Interviewer: The target is a sugar phosphate isomerase/epimerase from Rotaria, possibly just one domain of it.

Target sequence: MPVPQLKIFRTLWGVEAQFSTDINVLFAEIHRLGYTGVEASLSDIYRLSNNDRNVFHQALHDHKLELIGTVSTSFCPAEPNVWHDLSIGEHLANLDKQLSELIEYKPIHVNIQGGQDSWSMAQKEEYFEKALEIQAKYPQVTSSHEVRIISDFTLH

Starting minibinder sequence: MVLELRNVPDLPGLIEVTREVIRRNGVDGEVYMMVNDSRQDALVGIPQIPKTEEEVELALRVFSDIIRDYRERIS

Predicted structure:
């Protein structure tokens, strides 16, 4: 019978902003600290130096780290802190593009923050139906849309 | 389904609570947790889509147990 396993991933967002760290030094430290892997979006990966980006997948492998990829359909990877009010078609194009590029880094799973809260139910249904067709194009990776439950410990 | 935990004052403690809750509830399969020490944030996720009412109820119970046990730990 399988034993439940908690896999712990270090996010790359916010660390790399301080940012002359050779990726092999960073990943060696993440491994030494006992993490299973890293979590990254394409924005995180593309923010690395050209050299570090080119070796990103090999560096994960060399340091025995897995990858969880994260996609947000609401913004461009080049502008990660700018939210755009986009059409369904633009969200789907962002999803397809980001999945197609992210799978090259061989993530074990992709988390999708998809769609917009402002859409009608009919618009959301159209998005999710078409998003499933896009996800099916990439069968070698599991991917899922996030449904979030939030707990904040500031006022516990 | 994902539990997002914000402003977490003791991430190692949260990891310990999460590991015990998963063990205690007999969660079948992998659970992942994404942590960011700089922002004191964590996400706990179950990558398998729950297919039955029982699986949904287990996921919600796991998330509720994590929140309750962690609040008791840091209180």
């Amino acid at each position: 019978m399988p034993v439940p396993q908690l896999k712990i991933f270090r996010t790359l967002w916010g660390v790399e902003a301080q940012f002359s760290t050779d990726i092999n030094v960073l990943f060696a430290e993440i491994h030494r600290l006992g993490y299973t892997g890293v979590e990254a979006s394409l924005s995180d990966i593309y923010r690395l130096s050209n050299n570090d980006r080119n070796v990103f997948h090999q560096a994960l492998h060399d340091h025995k780290l897995e990858l969880i990829g994260t996609v947000s359909t609401s913004f461009c990877p080049a502008e990660p802190n700018v939210w755009h009010d986009l059409s369904i078609g633009e969200h789907l194009a962002n999803l397809d593009k980001q999945l197609s590029e992210l799978i090259e880094y061989k993530p074990i799973h992709v988390n999708i923050q998809g769609g917009q809260d402002s859409w009608s139910m009919a618009q959301k249904e159209e998005y999710f139906e078409k998003a499933l067709e896009i996800q099916a194009k990439y069968p070698q990776v599991t991917s899922s849309h996030e449904v979030r439950i939030i707990s904040d410990f500031t006022l516990h | 389904m994902v539990l997002e935990l914000r402003n977490v004052p003791d991430l190692p403690g949260l990891i310990e609570v999460t590991r015990e809750v998963i063990r205690r509830n007999g969660v079948d399969g992998e659970v992942y947790m994404m942590v960011n020490d700089s922002r004191q944030d964590a996400l706990v996720g179950i990558p398998q889509i729950p297919k039955t009412e029982e699986e949904v109820e287990l996921a919600l119970r796991v998330f509720s147990d994590i929140i309750r046990d962690y609040r008791e730990r840091i209180s």

Designer: All structures and outcomes here are computed, with each effect judged by comparing predicted interfaces, and nothing is measured.

Interviewer: What happens with I15R in the binder's first helix and V31T in its second strand?

Designer: Predicted affinity falls sharply. Arg15 still meets target Ile8, and Thr31 still meets target Leu6, but the backbone hydrogen bond from position 31 to target Gln5 disappears. Both changes put polar groups against greasy side chains, a plausible cost, though their effects can't be separated.

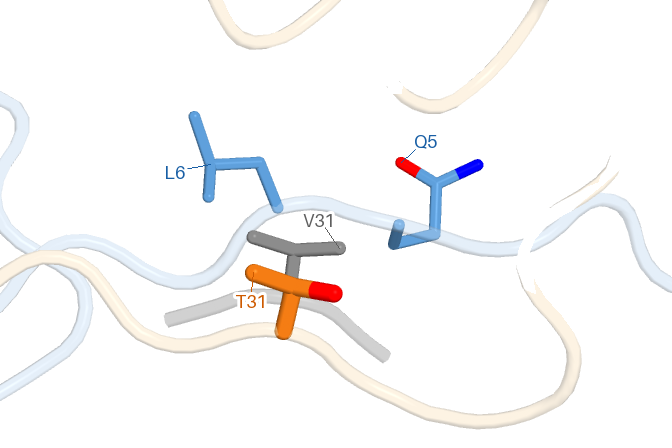
V31T near target Gln5 and Leu6, with the old side chain gray, the new one orange and target residues blue. Dashes in these pictures mark polar contacts in a single prediction; the text follows the consensus of the predictions, so the two can differ.

Interviewer: And R6K in the first strand, with I74L in the second helix?

Designer: Predicted affinity holds about level. Like arginine, Lys6 lies against target Ile150 and Asp152 and keeps the backbone bonds to target Ser151 and Phe153. Leu74 takes over the contact with target His156. Both changes preserve the chemistry, and the starting design stays the best so far.

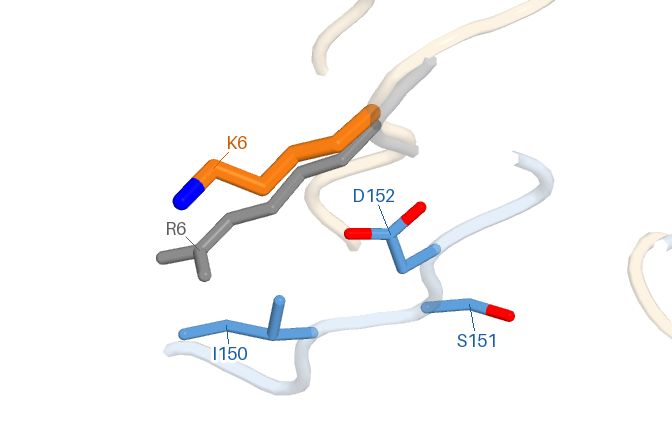
R6K beside target Ile150, Ser151 and Asp152.

Interviewer: What about Y32F in the second strand, with the loop changes E30D and R39L?

Designer: That is expected to be a much weaker binder, and it has no reliable placement on the target. Originally, Glu30 forms a salt bridge with target Lys7, and Arg39 rests on target Trp13. Tyr32 lies against target Phe9, Ile68 and His109 and hydrogen-bonds to target Asn111. A shorter acid or a missing hydroxyl could matter, but the new contacts are unknown.

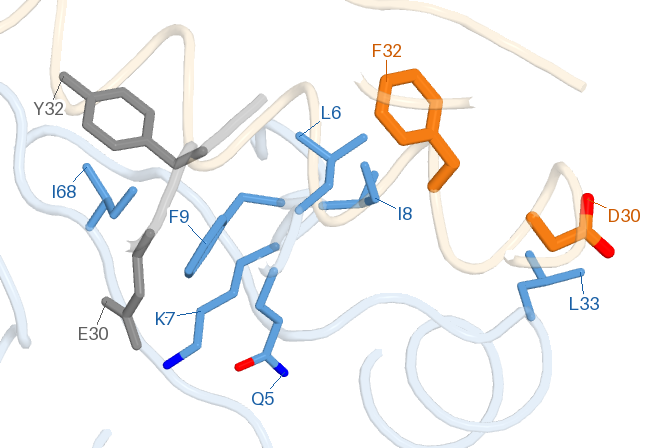
Y32F and E30D laid onto the earlier design's pose, near target residues including Lys7, Phe9 and Ile68.

Interviewer: Suppose we take V27Y in a loop and F63V in the second helix.

Designer: There is no clear change in predicted affinity. Val27 has no lasting target contact, and tyrosine only grazes target Gln5. Val63 still reaches target Ile149, so a smaller hydrophobic group seems sufficient there.

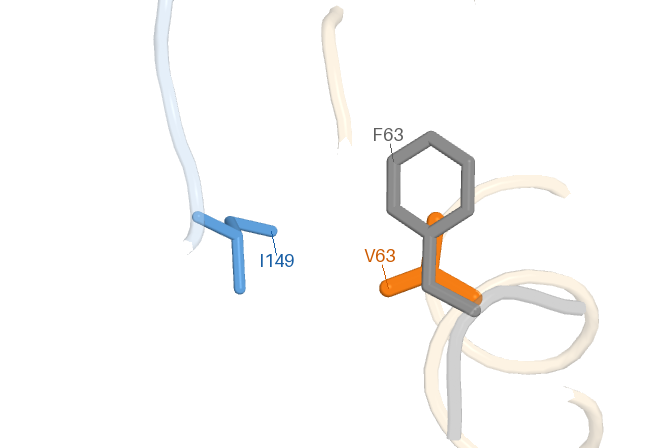
F63V next to target Ile149.

Interviewer: How does a variant with E4K in the first strand, I15L in the first helix and N36F in the second strand fare?

Designer: Its predicted affinity drops steeply. Glu4 forms a salt bridge with target Arg148, whereas Lys4 brings a like charge close to it. Phe36 gives up asparagine's hydrogen bonds to target Thr11 and the Trp13 backbone, while Leu15 keeps target Ile8 and adds Leu6. Charge repulsion is a reasonable suspect, but it isn't isolated.

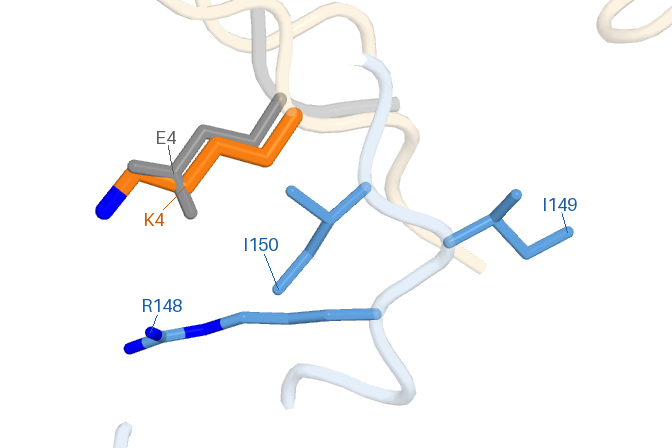
E4K beside target Arg148, Ile149 and Ile150.

Interviewer: Next, L5T in the first strand, G26A in a loop and L43I in the third strand?

Designer: This variant is expected to be a far weaker binder, with no dependable bound arrangement. Of the original residues, only Leu5 makes a substantial contact, against target Phe153; Leu43 just brushes target Arg148. Threonine may cover the aromatic ring poorly, or the other changes may strain the binder's fold.

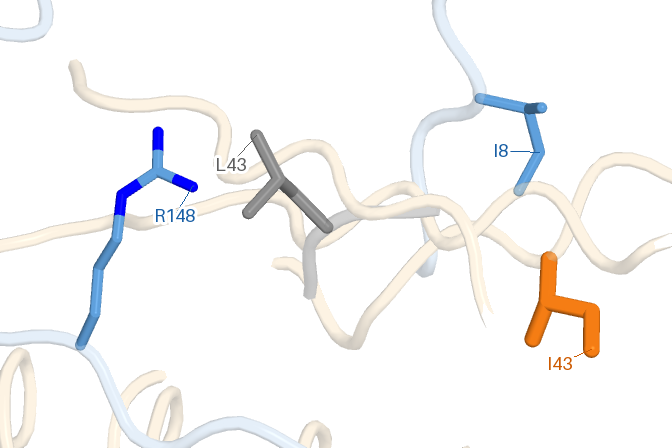
L43I laid onto the earlier design's pose, with target Ile8 and Arg148.

Interviewer: What does the loop change G29K do alone?

Designer: Predicted affinity hardly moves. Gly29 only skims target Gln5, and lysine finds no lasting partner, so this position appears to contribute little.

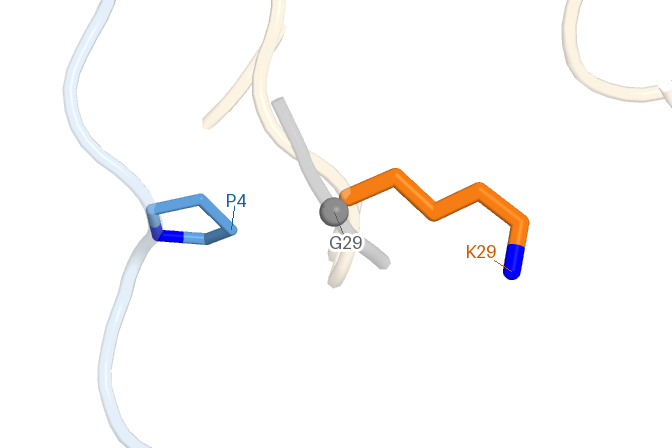
G29K with target Pro4 nearby.

Interviewer: And S38N with R39G, in the loop after the second strand?

Designer: Predicted affinity stays about the same. Ser38's faint contact with target Arg10 goes, as does Arg39's contact with target Trp13. Binder Val35 and Asn36 also each lose a hydrogen bond to target Thr11. That edge of the interface seems forgiving, and the starting design remains the best so far.

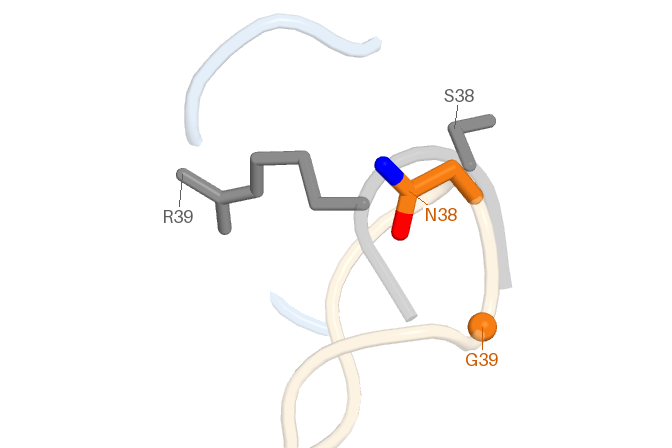
R39G and S38N, with the old binder laid onto the new pose and no target residue close enough to draw.

Interviewer: What comes of E4D in the first strand, N25H in the first helix and G45T in the third strand?

Designer: Predicted affinity rises, and this becomes the best design so far, with all three changes carried forward. Asp4 preserves the salt bridge to target Arg148 and the backbone bonds to target Ile149 and Ser151. Position 25 stays clear of the target, while Thr45 lightly touches target Asn111, which glycine doesn't. Threonine also suits a strand better than glycine, but these small differences don't establish which change helps.

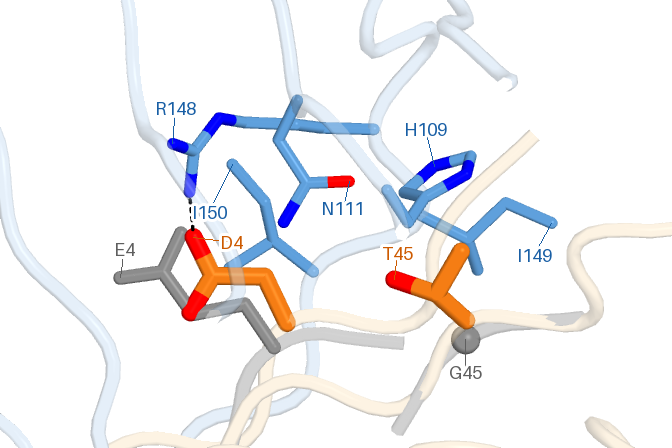
E4D and G45T with target His109, Asn111, Arg148, Ile149 and Ile150.

Interviewer: From that design, what about M34I and V35K in the second strand?

Designer: The result is expected to be a much weaker binder. Ile34 keeps methionine's contact with target Glu39 but loses target Ile68. Lys35 lies against target Ile8 and Tyr35, and valine's backbone pairing with target Thr11 is gone. A charge in that hydrophobic spot may be the problem, although the two changes come together.

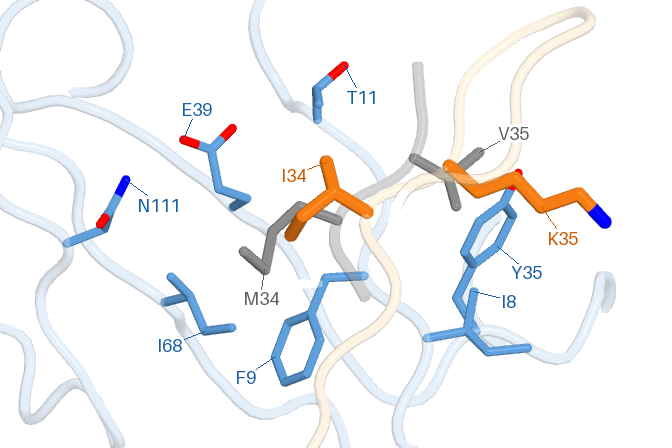
V35K and M34I among target residues including Ile8, Thr11, Tyr35, Glu39 and Ile68.

Interviewer: How does G29K behave in this background?

Designer: Predicted affinity is essentially unchanged. Lysine, like glycine, makes only glancing contact with target Gln5. A hydrogen bond appears between binder Ser38 and target Glu16, without evident benefit, and the change isn't kept.

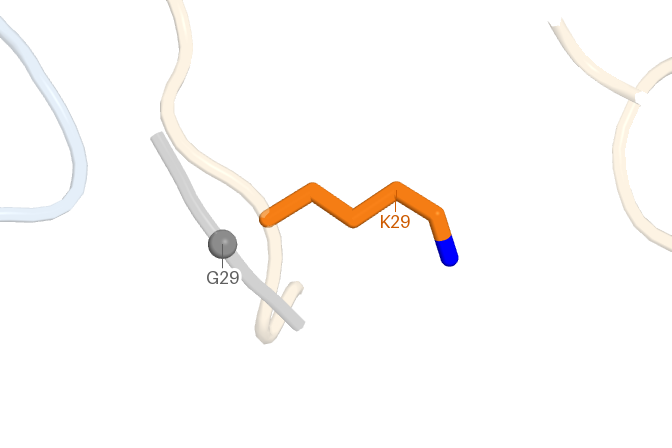
G29K, with no target residue close enough to draw.

Interviewer: And R6H by itself, in the first strand?

Designer: It leaves predicted affinity about where it is. Histidine loses arginine's contact with target Ile150 but keeps target Asp152 and the backbone bonds to Ser151 and Phe153. This suggests the backbone does most of the work here. Arg6 stays.

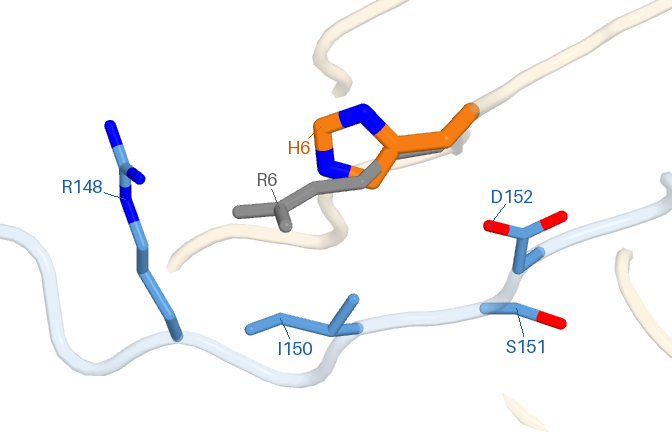
R6H near target Arg148, Ile150, Ser151 and Asp152.

Interviewer: What if I22Q in the first helix accompanies Y32F?

Designer: Predicted affinity falls a long way. Ile22 sits firmly against target Gln5 and Leu6, which glutamine hardly reaches. Phe32 retains tyrosine's contacts with target Lys7, Phe9, Ile68, Ile108 and His109. That points toward lost hydrophobic cover at position 22, but Y32F also appears in an earlier variant with a large predicted loss, so it remains a suspect.

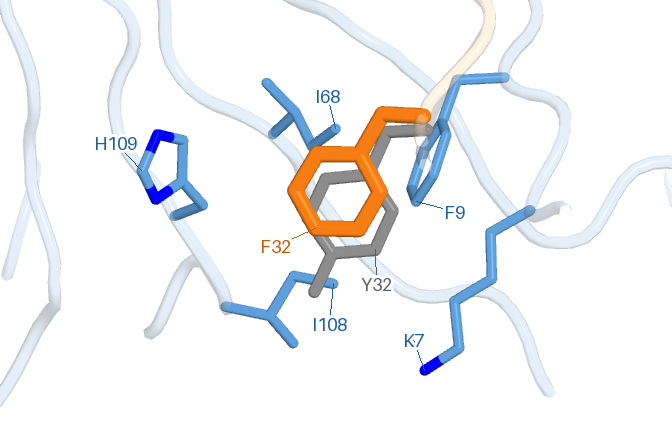
Y32F among target Lys7, Phe9, Ile68, Ile108 and His109.

Interviewer: What does D4P do in the first strand?

Designer: This is expected to be a stronger binder, and it becomes the best design so far. The salt bridge to target Arg148 and the backbone pairing with target Ile149 go. Pro4 instead rests on target Glu146 and keeps a backbone bond to target Ser151. Nearby, binder Met1 moves onto target Val147, and binder Val2 gains target Asn111 and Ser144. Proline's constrained backbone may settle the strand's tip into a better fit. An acid is evidently not required here, even if lysine may be unwelcome.

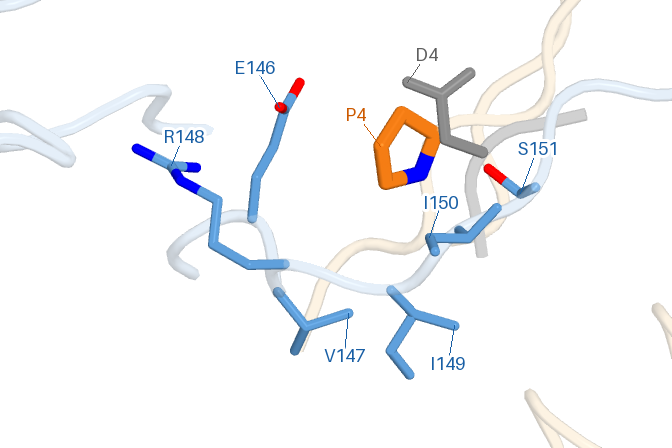
D4P alongside the target stretch from Glu146 to Ser151.

Interviewer: Building on that, how about R23A in the first helix with M34V in the second strand?

Designer: Predicted affinity climbs, so both changes enter the best design so far. The contacts don't explain it. Ala23 drops arginine's slight touch on target Pro4, and Val34 keeps target Glu39 while losing Phe9 and Ile68. Alanine favors helices and valine favors strands, so the fold may benefit. It also makes the lost Ile68 contact a less likely explanation for the M34I and V35K result.

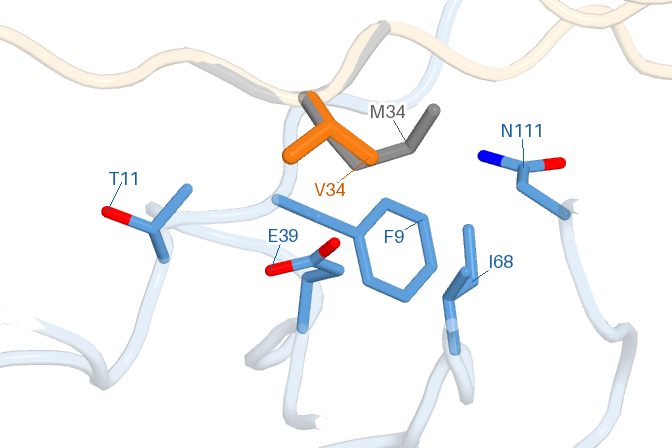
M34V near target Phe9, Thr11, Glu39, Ile68 and Asn111.

Interviewer: And N7L, in the loop after the first strand?

Designer: That change alone brings a large fall in predicted affinity. Asn7 hydrogen-bonds to target Asp152 and Thr154, while leucine can do neither and only brushes target Phe153. Binder Arg6 also loses target Asp152, and binder Ile74 loses target His156. The amide probably pins this end of the target in place.

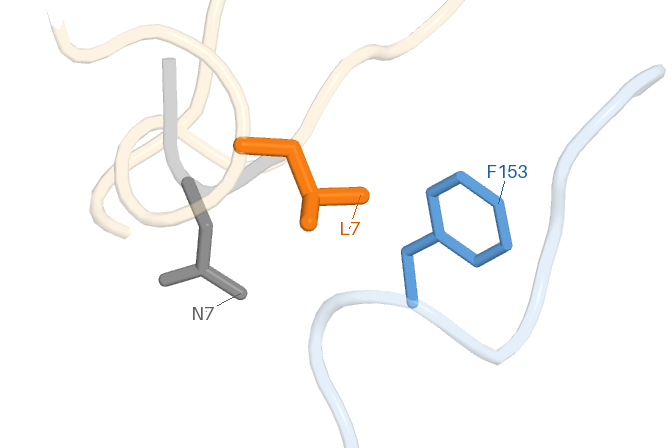
N7L near target Phe153, with the old binder laid onto the new pose.

Interviewer: What happens when R6H is paired with L60G in the second helix?

Designer: The variant is expected to be a weaker binder. His6 keeps its backbone bonds, trading target Asp152 for Ile150. Gly60 loses a faint contact with target Ile149, and binder Leu3 loses that residue too. Since R6H alone is neutral in an earlier background, glycine is the likelier cause, perhaps by loosening the helix.

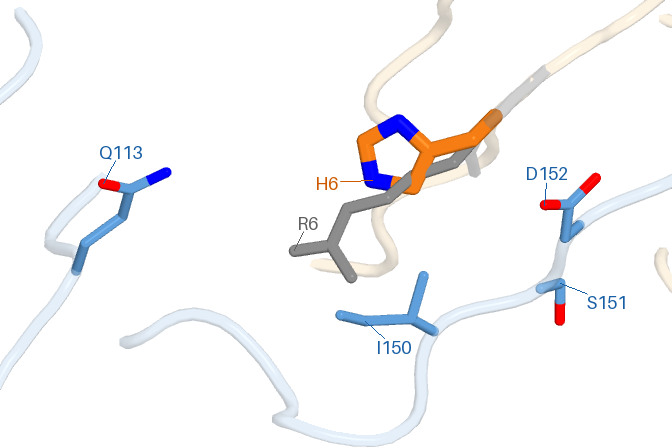
R6H with target Gln113, Ile150, Ser151 and Asp152.

Interviewer: And R6Q with Y70T, also in the second helix?

Designer: Predicted affinity shows no real shift, so neither is kept. Gln6 preserves arginine's backbone bonds and its contact with target Asp152. Thr70 still meets target Phe153, although binder Ile67 and Ile74 no longer do. Binder Asn7 loses its hydrogen bond to target Thr154 but stays against it, so that bond alone seems dispensable.

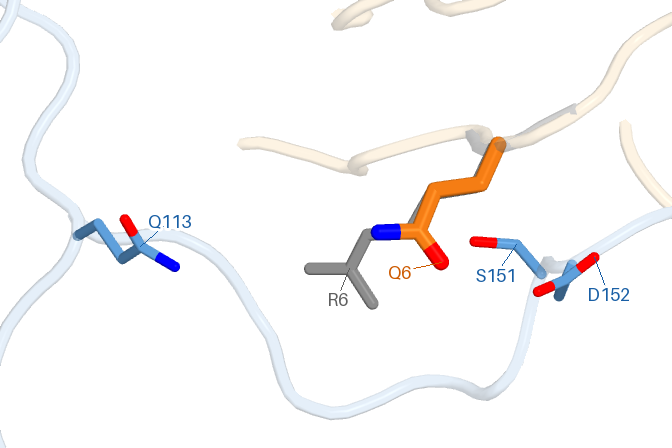
R6Q near target Gln113, Ser151 and Asp152.

Interviewer: What about V2A in the first strand, V31I in the second, and R39G?

Designer: Predicted affinity falls heavily, and the binder shifts on the target. Val2 nestles among target Asn111, Ser144, His145 and Glu146, pairing its backbone with His145 and Val147; alanine holds none of these. Ile31 keeps valine's contacts, and Gly39 gives up only a light touch on target Trp13. R39G is tolerated in an earlier variant, so losing the valine anchor is the likeliest cause, though it isn't tested alone.

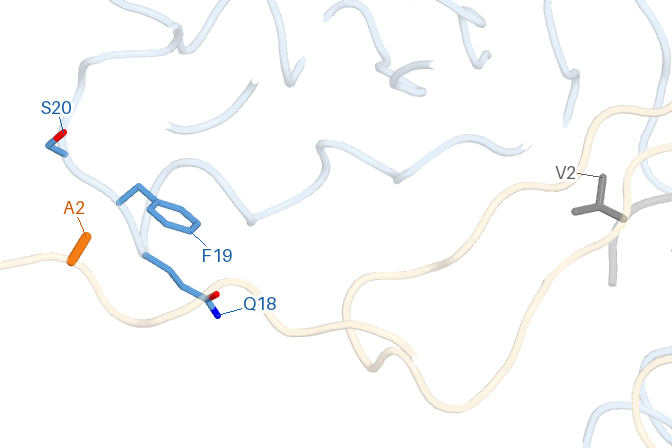
V2A near target Gln18, Phe19 and Ser20, with the old binder laid onto the new pose.

Interviewer: Which design comes out best overall?

Designer: The one carrying E4P, R23A, N25H, M34V and G45T relative to the start. It is expected to be a much stronger binder, and its modelled interface is confident. In it, Thr45 lies against target His109 and hydrogen-bonds to target Asn111.

Final sequence: MVLPLRNVPDLPGLIEVTREVIARHGVDGEVYMVVNDSRQDALVTIPQIPKTEEEVELALRVFSDIIRDYRERIS

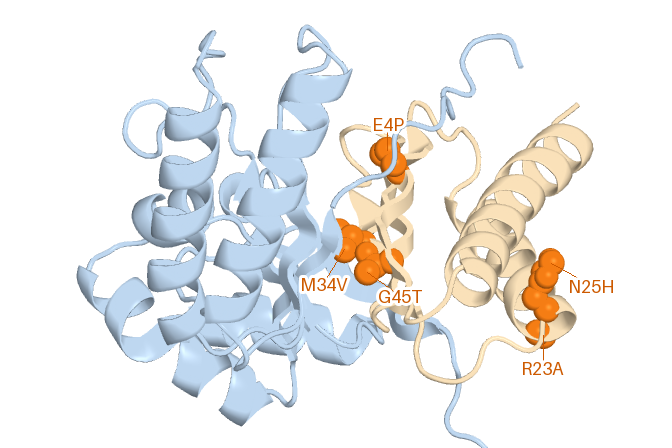
The final complex, with the target pale blue, the binder pale orange and side chains that differ from the start as orange spheres.

Interviewer: So what does this target want from a binder?

Designer: The predictions favor two binder strands pairing with the target's backbone, the first along target His145 to Phe153 and the second along target Gln5 to Thr11. On the first, they favor valine at binder position 2, proline at 4 and a hydrophobic residue at 5 against target Phe153, followed by hydrogen-bonding asparagine at 7. On the second, they favor hydrophobic residues at 31 and 35 and tyrosine at 32, with hydrophobic helix residues at 15 and 22 helping to cover target Leu6 and Ile8. Ala23, His25, Val34 and Thr45 belong to the favored binder, without individual credit.

Binder positions 6, 29, 38 and 39 look tolerant, and 63 and 70 accept smaller side chains. The predictions argue against leucine at 7. Less certainly, because these changes come in groups, they disfavor shrinking Val2, placing a positive charge at 4 beside target Arg148, putting glycine at 60 in the helix, and setting polar or charged side chains against target Leu6 and Ile8.